The binder covers a patch on a Curtobacterium metalloprotease made up of one face of a helix, the charged loop that follows it, a turn between strands and the chain's first residue. Every structure and binding outcome here is computed, and none has been measured.

The target's sequence is: MHIVVRRSGGLAGTSRGWRVDTESRDDPDAWYDLVGALPREEPVRRRRVVPDDFTWTVTVARTTVTIPGSQLDGPWAALVRRVRDEGDPD

The starting design, a helical minibinder of 90 residues, is: SNISAEELLEELEKIAKAIQDGNPEQYADKLDLALILFHHKLKKGEVPSEIKDEIIKILEIIKEKFKNADPSYNEILERLEKIIEELKNQ

Computed backbone of the complex, before any changes:
């Protein structure tokens, strides 16, 4: 499956992206484990305005979620970190 | 924690019930991710024999609802057909 992570906004207003094809990796099971650990519910909604926050978009197969940088935690943060560390620039 | 084959069956059953009452295309993204994760477990031999007949029945119900869906959903239909074939050939 394809995973695409994008970070936009912040003070500079820039956009960066990373991508992974889980079938092309040395240990595809670890990627499927990360995806399987994702919550079945939508991420926690923003409770307060954070000026110049980042916006993260995470696409897994056909599903895209949008997460404010100040609220990126738990299993979503773990997936994002792995895609940034091991993925290709997009 | 990793999602089990039994948990994926429960999710697929919920989707099958929702599709019977509504538009199948509304559930396409959620369905596709569940099928991707399930197919991976099937390839690893992590699907208990005890639930295979129930899974086949649920996937056939879902497949029938997608048979006449927009061609943009053909990948989902193809994945359904492949998983059902693999389950029957075990």
């Amino acid at each position: 499956m394809h995973i695409v992570v994008r970070r936009s906004g912040g003070l500079a207003g820039t956009s960066r992206g990373w991508r992974v094809d889980t079938e092309s990796r040395d240990d595809p099971d670890a990627w499927y484990d990360l995806v399987g650990a994702l919550p079945r519910e939508e991420p926690v909604r923003r409770r307060r305005v954070v000026p110049d926050d980042f916006t993260w978009t995470v696409t897994v197969a056909r599903t895209t979620v949008t997460i404010p940088g100040s609220q990126l935690d738990g299993p979503w943060a773990a997936l994002v970190r792995r895609v940034r560390d091991e993925g290709d620039p997009d | 924690s990793n999602i089990s084959a039994e948990e994926l069956l429960e999710e697929l059953e919920k989707i099958a019930k929702a599709i019977q009452d509504g538009n199948p295309e509304q559930y396409a993204d959620k369905l596709d991710l569940a099928l991707i994760l399930f197919h991976h477990k099937l390839k690893k031999g992590e699907v208990p024999s005890e639930i295979k007949d129930e899974i086949i029945k649920i996937l056939e119900i879902i497949k029938e609802k997608f048979k006449n869906a927009d061609p943009s959903y053909n990948e989902i239909l193809e994945r359904l057909e492949k998983i059902i074939e693999e389950l029957k050939n075990q």

Each mutant carries several swaps in the binder and is compared with the baseline, the best design so far. The first baseline is the starting design, which cannot be placed on the target with confidence.

Would you expect L33E+I36V+H40R+E85K to destabilise the binder–target complex? Yes, the complex is likely destabilised. The second helix loses hydrophobic bulk and gains two charges, while the fourth has a charge reversed. Less nonpolar surface may be left to bury, but neither design has dependable contacts to confirm this.

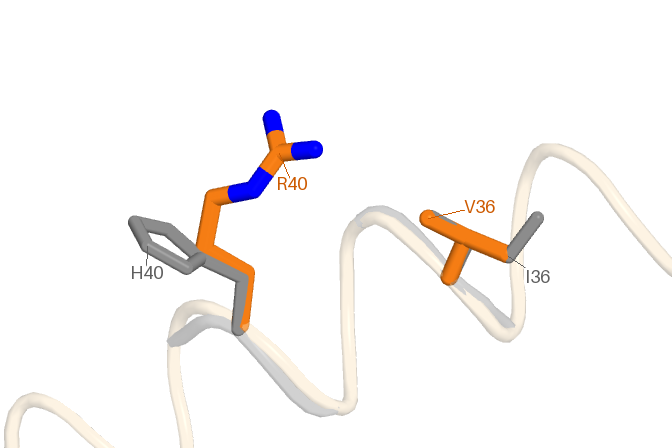
H40R and I36V, with the old binder laid onto the new pose, old side chains gray, new ones orange and no target residue (otherwise blue) in range. Dashes in these pictures mark polar contacts in a single prediction; the description keeps to bonds found in a majority of the models.

How's binding affected by N2K+E11L+K30Y+S72K? Negatively, by prediction. Two loops gain lysines, and the first two helices each trade a charge for an uncharged side chain. Those helix positions can no longer form salt bridges, though the uncertain placement leaves the cause open.

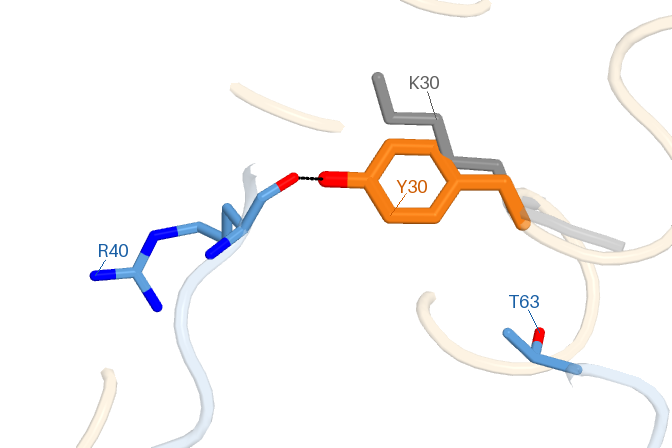
K30Y, with target residues R40 and T63.

Tighter or looser binding after D29L+L33F? Looser, as modelled. Both swaps put large nonpolar groups on the second helix, about a turn apart. Such groups generally need a matching hollow, and no settled fit emerges here.

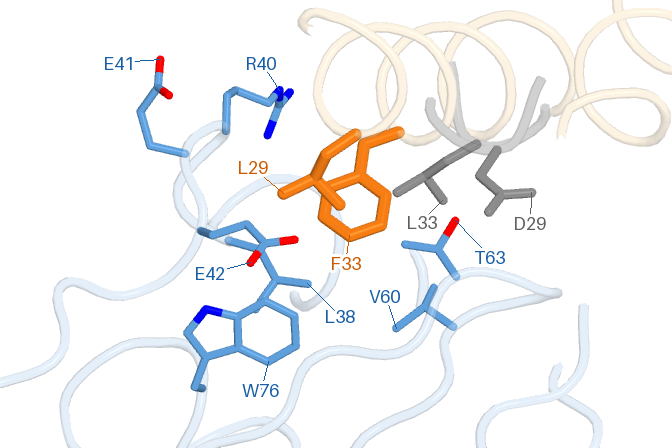
L33F and D29L, with target residues including R40, E41, V60 and W76.

Evaluate I3H+E11Q+L33M+H40S: better binder, worse binder, or equivalent? A worse binder is predicted. The opening loop becomes more polar, the first helix loses an acid, and the second takes a flexible methionine and a small serine. No reliable contacts single out a culprit.

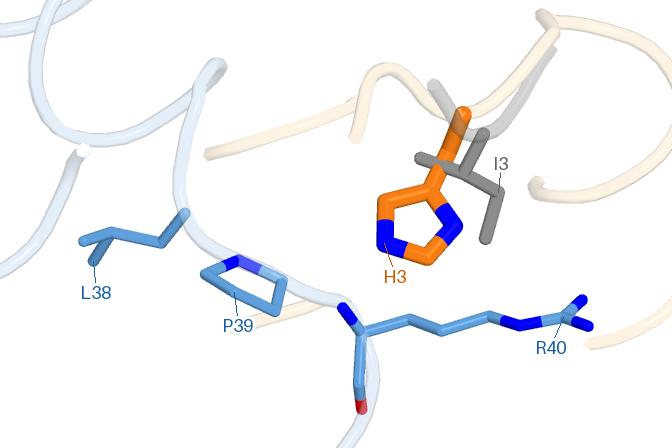
I3H, with target L38, P39 and R40 and the old binder laid onto the new pose.

Would you expect D29Q+S72A+I76Q to destabilise the complex? Yes, it is likely destabilised. The second helix loses a negative charge, a loop loses a hydroxyl, and a hydrophobic position in the fourth helix turns polar. Lost charge pairing or lost packing could be responsible, but the binding geometry is unresolved.

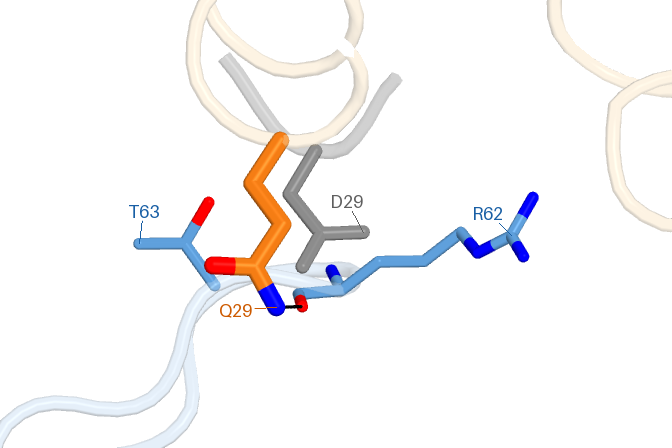
D29Q, with target R62 and T63.

How's binding affected by I3V+K44L? It isn't, really, in the prediction. Where the baseline offers no trustworthy contacts, V3 in the opening loop now rests against target G36, and L44 in the second helix grazes target D29. Valine plausibly suits the exposed backbone of a glycine, whereas leucine offers an acid little. The swaps are not kept.

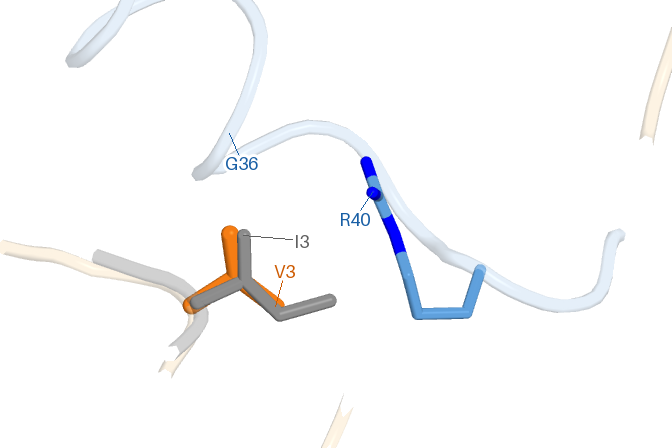
I3V, with target G36 and R40.

Tighter or looser binding after H40R+K52Q+Y73F? Neither, really, as computed. The second helix gains a positive charge, the third loses one, and a loop tyrosine sheds its hydroxyl while keeping its ring. With the placement still unsettled, these could be harmless changes or offsetting ones.

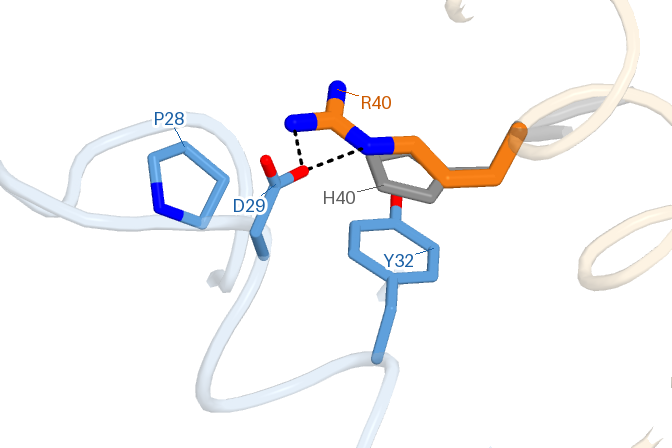
H40R, with target P28, D29 and Y32.

Is A28P+K44E+D53K a better binder, a worse binder, or equivalent? It is predicted to be equivalent. Opposite charge reversals in the second and third helices preserve the net charge. Proline often disrupts a helix, yet this combination shows no clear cost, and there are no firm contacts to say why.

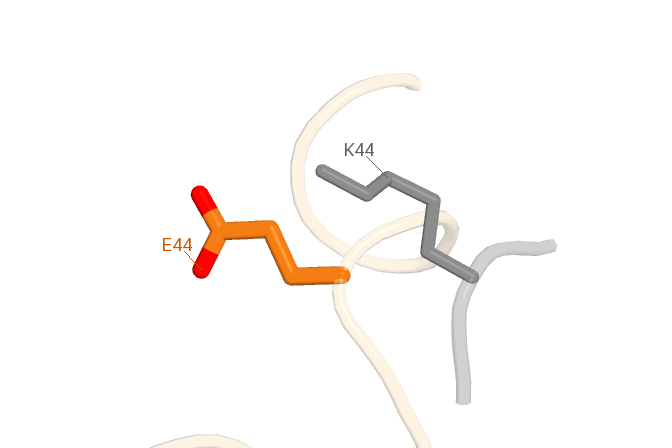
K44E, with the old binder laid onto the new pose and no target residue in range.

Would you expect I3H+A28D+I36V+L37M to destabilise the complex? Yes, destabilisation is likely. Histidine again replaces the opening loop's isoleucine, while the second helix gains an acid and has two adjacent hydrophobic residues reshaped. Poorer nonpolar packing is a possible reason, inferred from chemistry alone.

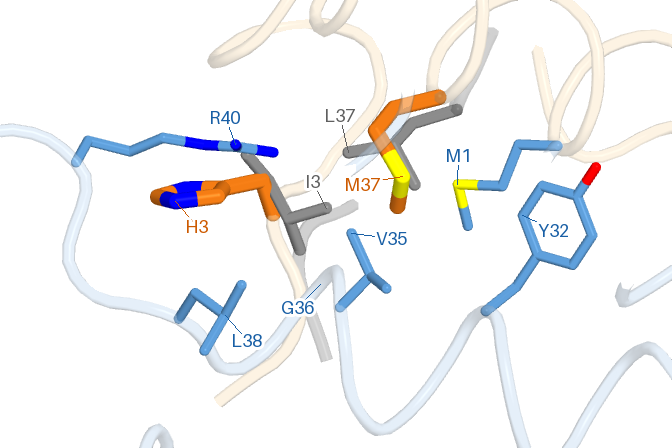
L37M and I3H, with target residues including M1, Y32, V35 and G36.

How's binding affected by E11D+H40I? Negatively, as modelled. The acid in the first helix keeps its charge but loses reach, and the histidine in the second gives way to a side chain that cannot hydrogen bond. Either could matter, and no dependable pose separates them.

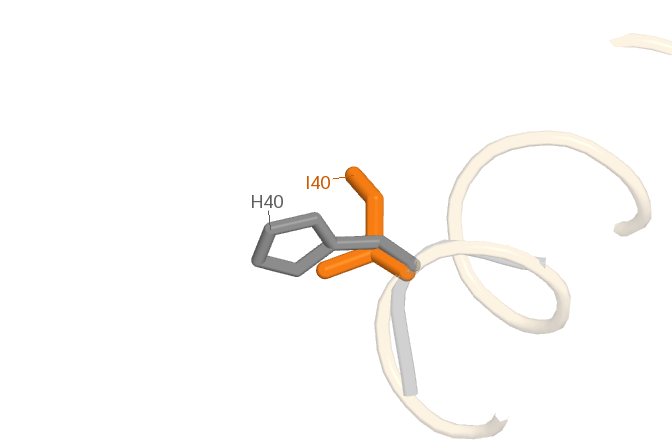
H40I, with the old binder laid onto the new pose and no target residue near enough to draw.

Tighter or looser binding after S1H+D29Y+L33V? Looser binding is expected. Besides the change at the chain's tip, the second helix trades an acid for a bulky ring, and leucine for valine, which favors helices less. Where these side chains meet the target, if at all, is unclear.

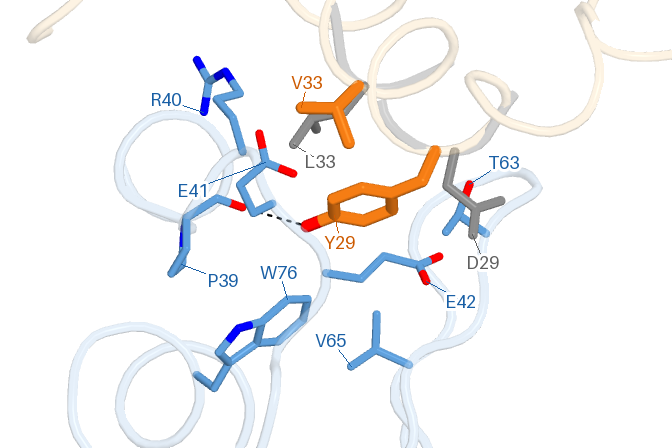
D29Y and L33V, with the old binder laid onto the new pose and target residues including R40, E41, T63 and W76.

Evaluate D32E+H40R: better binder, worse binder, or equivalent? A worse binder, by prediction. Both swaps lengthen side chains on the second helix. H40R has already appeared in a neutral mutant, which casts some suspicion on D32E, but neither swap is tested alone and the contacts remain undefined.

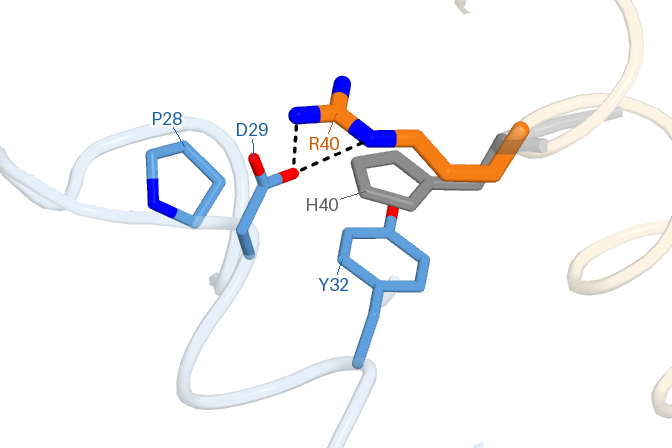
H40R, with target P28, D29 and Y32.

Would you expect D53K+Y73Q to destabilise the complex? No, its stability likely stays about the same. A charge flips on the third helix and a loop loses its aromatic ring. This suggests that neither original residue is essential, at least in a design whose placement is so uncertain.

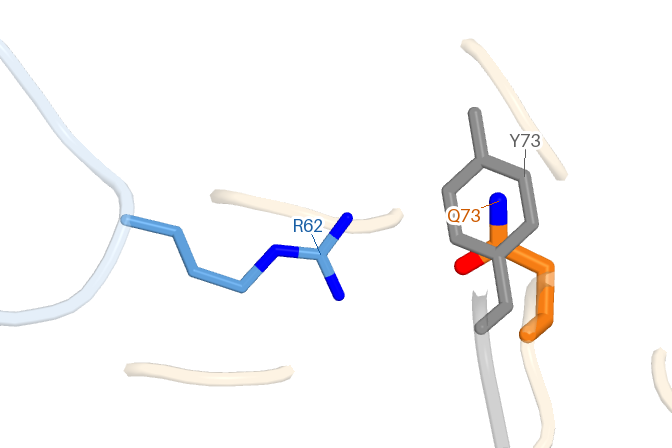
Y73Q, with target R62.

How's binding affected by D32E+L37I+H40R+V47F? Negatively, as computed. The D32E+H40R pair returns with a differently branched residue in the same helix and a larger one in the next loop. The additions neither rescue the pair nor settle the pose, so the starting design is still the baseline.

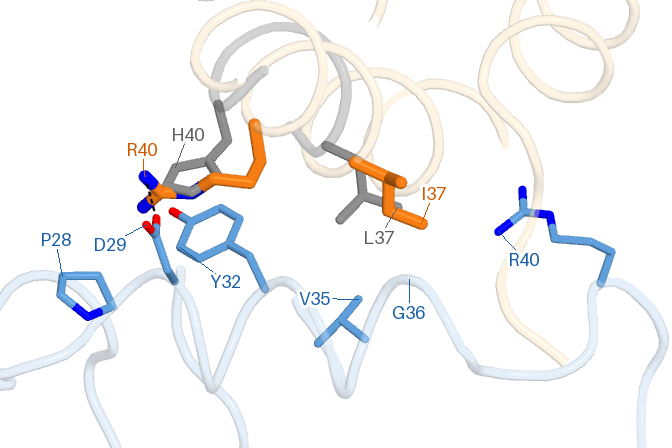
H40R and L37I, with target residues including D29, Y32, V35 and G36.

Tighter or looser binding after N2S+I3V+E50Q+N74D? Tighter, by prediction, and this mutant becomes the baseline. The opening loop, unplaced in the old baseline, now lies along the target helix. Binder S2 brushes target Y32, D33, G36 and A37, while V3 nestles against G36 and forms a backbone-to-backbone hydrogen bond with it. Glycine has no side chain, which probably allows so close an approach.

Q50 and D74, on the binder's third and fourth helices, make no lasting contact. Since I3V also occurs in the neutral I3V+K44L mutant, valine alone cannot be given the credit.

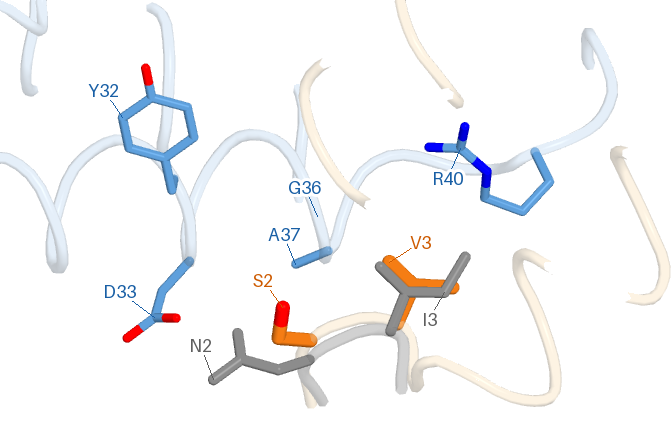
I3V and N2S, with target Y32, D33, G36, A37 and R40.

Is I19V+N23P+E81K a better binder, a worse binder, or equivalent? A better binder is predicted, and all three swaps join the baseline. They sit in the first helix, the loop after it and the fourth helix, with no steady hold on the target before or after. Contacts therefore do not explain the gain, although proline may stiffen the loop.

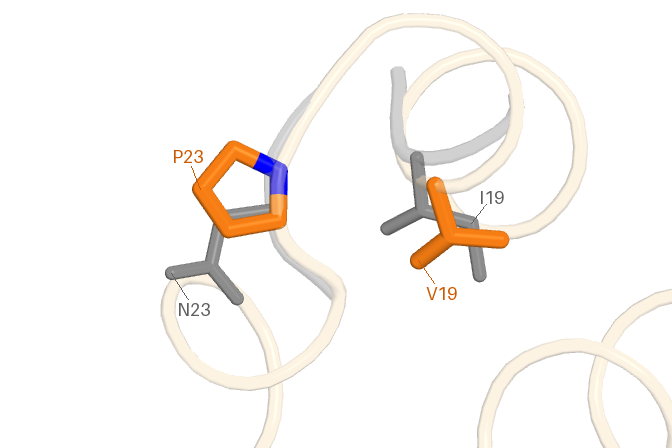
I19V and N23P, with no target residue in range.

Would you expect E10K+D70P to destabilise the complex? No, the complex is likely stabilised by a large margin, and both swaps are kept. Neither position engages the target steadily in either design, so the effect appears indirect. Lysine may ease repulsion within the acid-rich first helix, and proline may restrain the loop before the fourth, but their contributions cannot be separated.

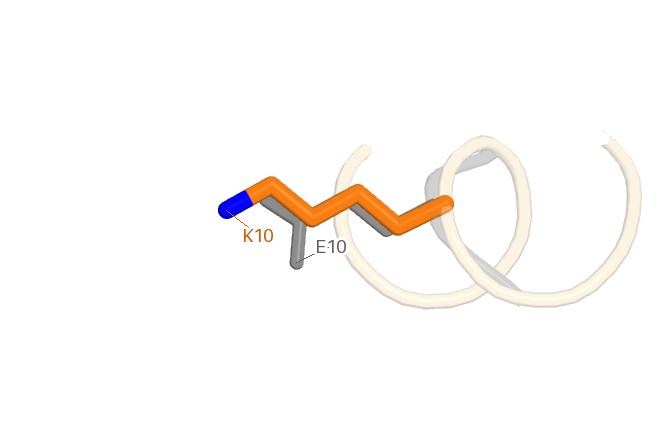
E10K, with no target residue near enough to draw.

The best design carries N2S+I3V+E10K+I19V+N23P+E50Q+D70P+N74D+E81K. It has a confidently modelled interface and is predicted to bind far better than the start. Its sequence is: SSVSAEELLKELEKIAKAVQDGPPEQYADKLDLALILFHHKLKKGEVPSQIKDEIIKILEIIKEKFKNAPPSYDEILERLKKIIEELKNQ

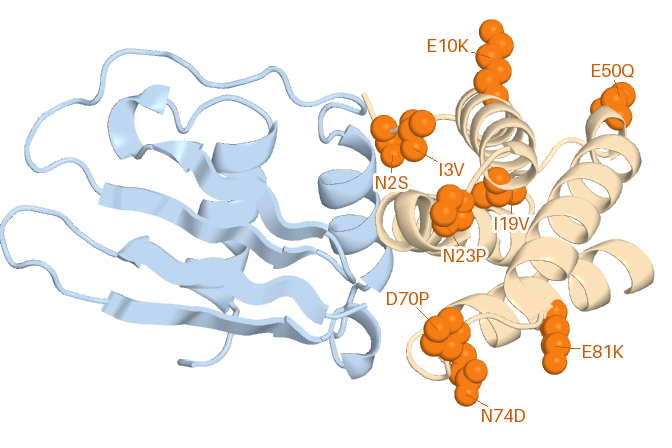
The whole final complex, with the target pale blue, the binder pale orange and side chains that differ from the start as orange spheres.

What does this target want from a binder? Along its helix, the predictions favor close packing by modest side chains. Binder S2 and V3 lie against target G36, with V3 supplying the backbone hydrogen bond and also touching target R40. Binder L37 covers target V35 and G36, and binder I36 meets target M1. Binder H40 leans on target Y32 and hydrogen bonds to target D29, a role suited to a polar ring.

Around that patch, the predictions favor complementary charges. Salt bridges join binder E11 to target R40, binder D29 to target R62, binder K30 to target E41, and binder K44 to target D29. Binder D32, Y73 and I76 also press against target R62. Positions 44 and 73 look the more forgiving, since mutants that change them come out about level with the start.

The predictions argue against histidine at binder position 3 and against the replacements tried for binder E11, D29, K30, D32, L33, I36, L37 and I76. Every mutant containing one fares worse, as do most that replace H40, though these swaps always come in combination and on an uncertainly placed design. What the predictions favor is keeping that face intact, with small residues in the opening loop, and refining the binder away from the interface, where two of the gains each include a loop proline and a glutamate-to-lysine swap.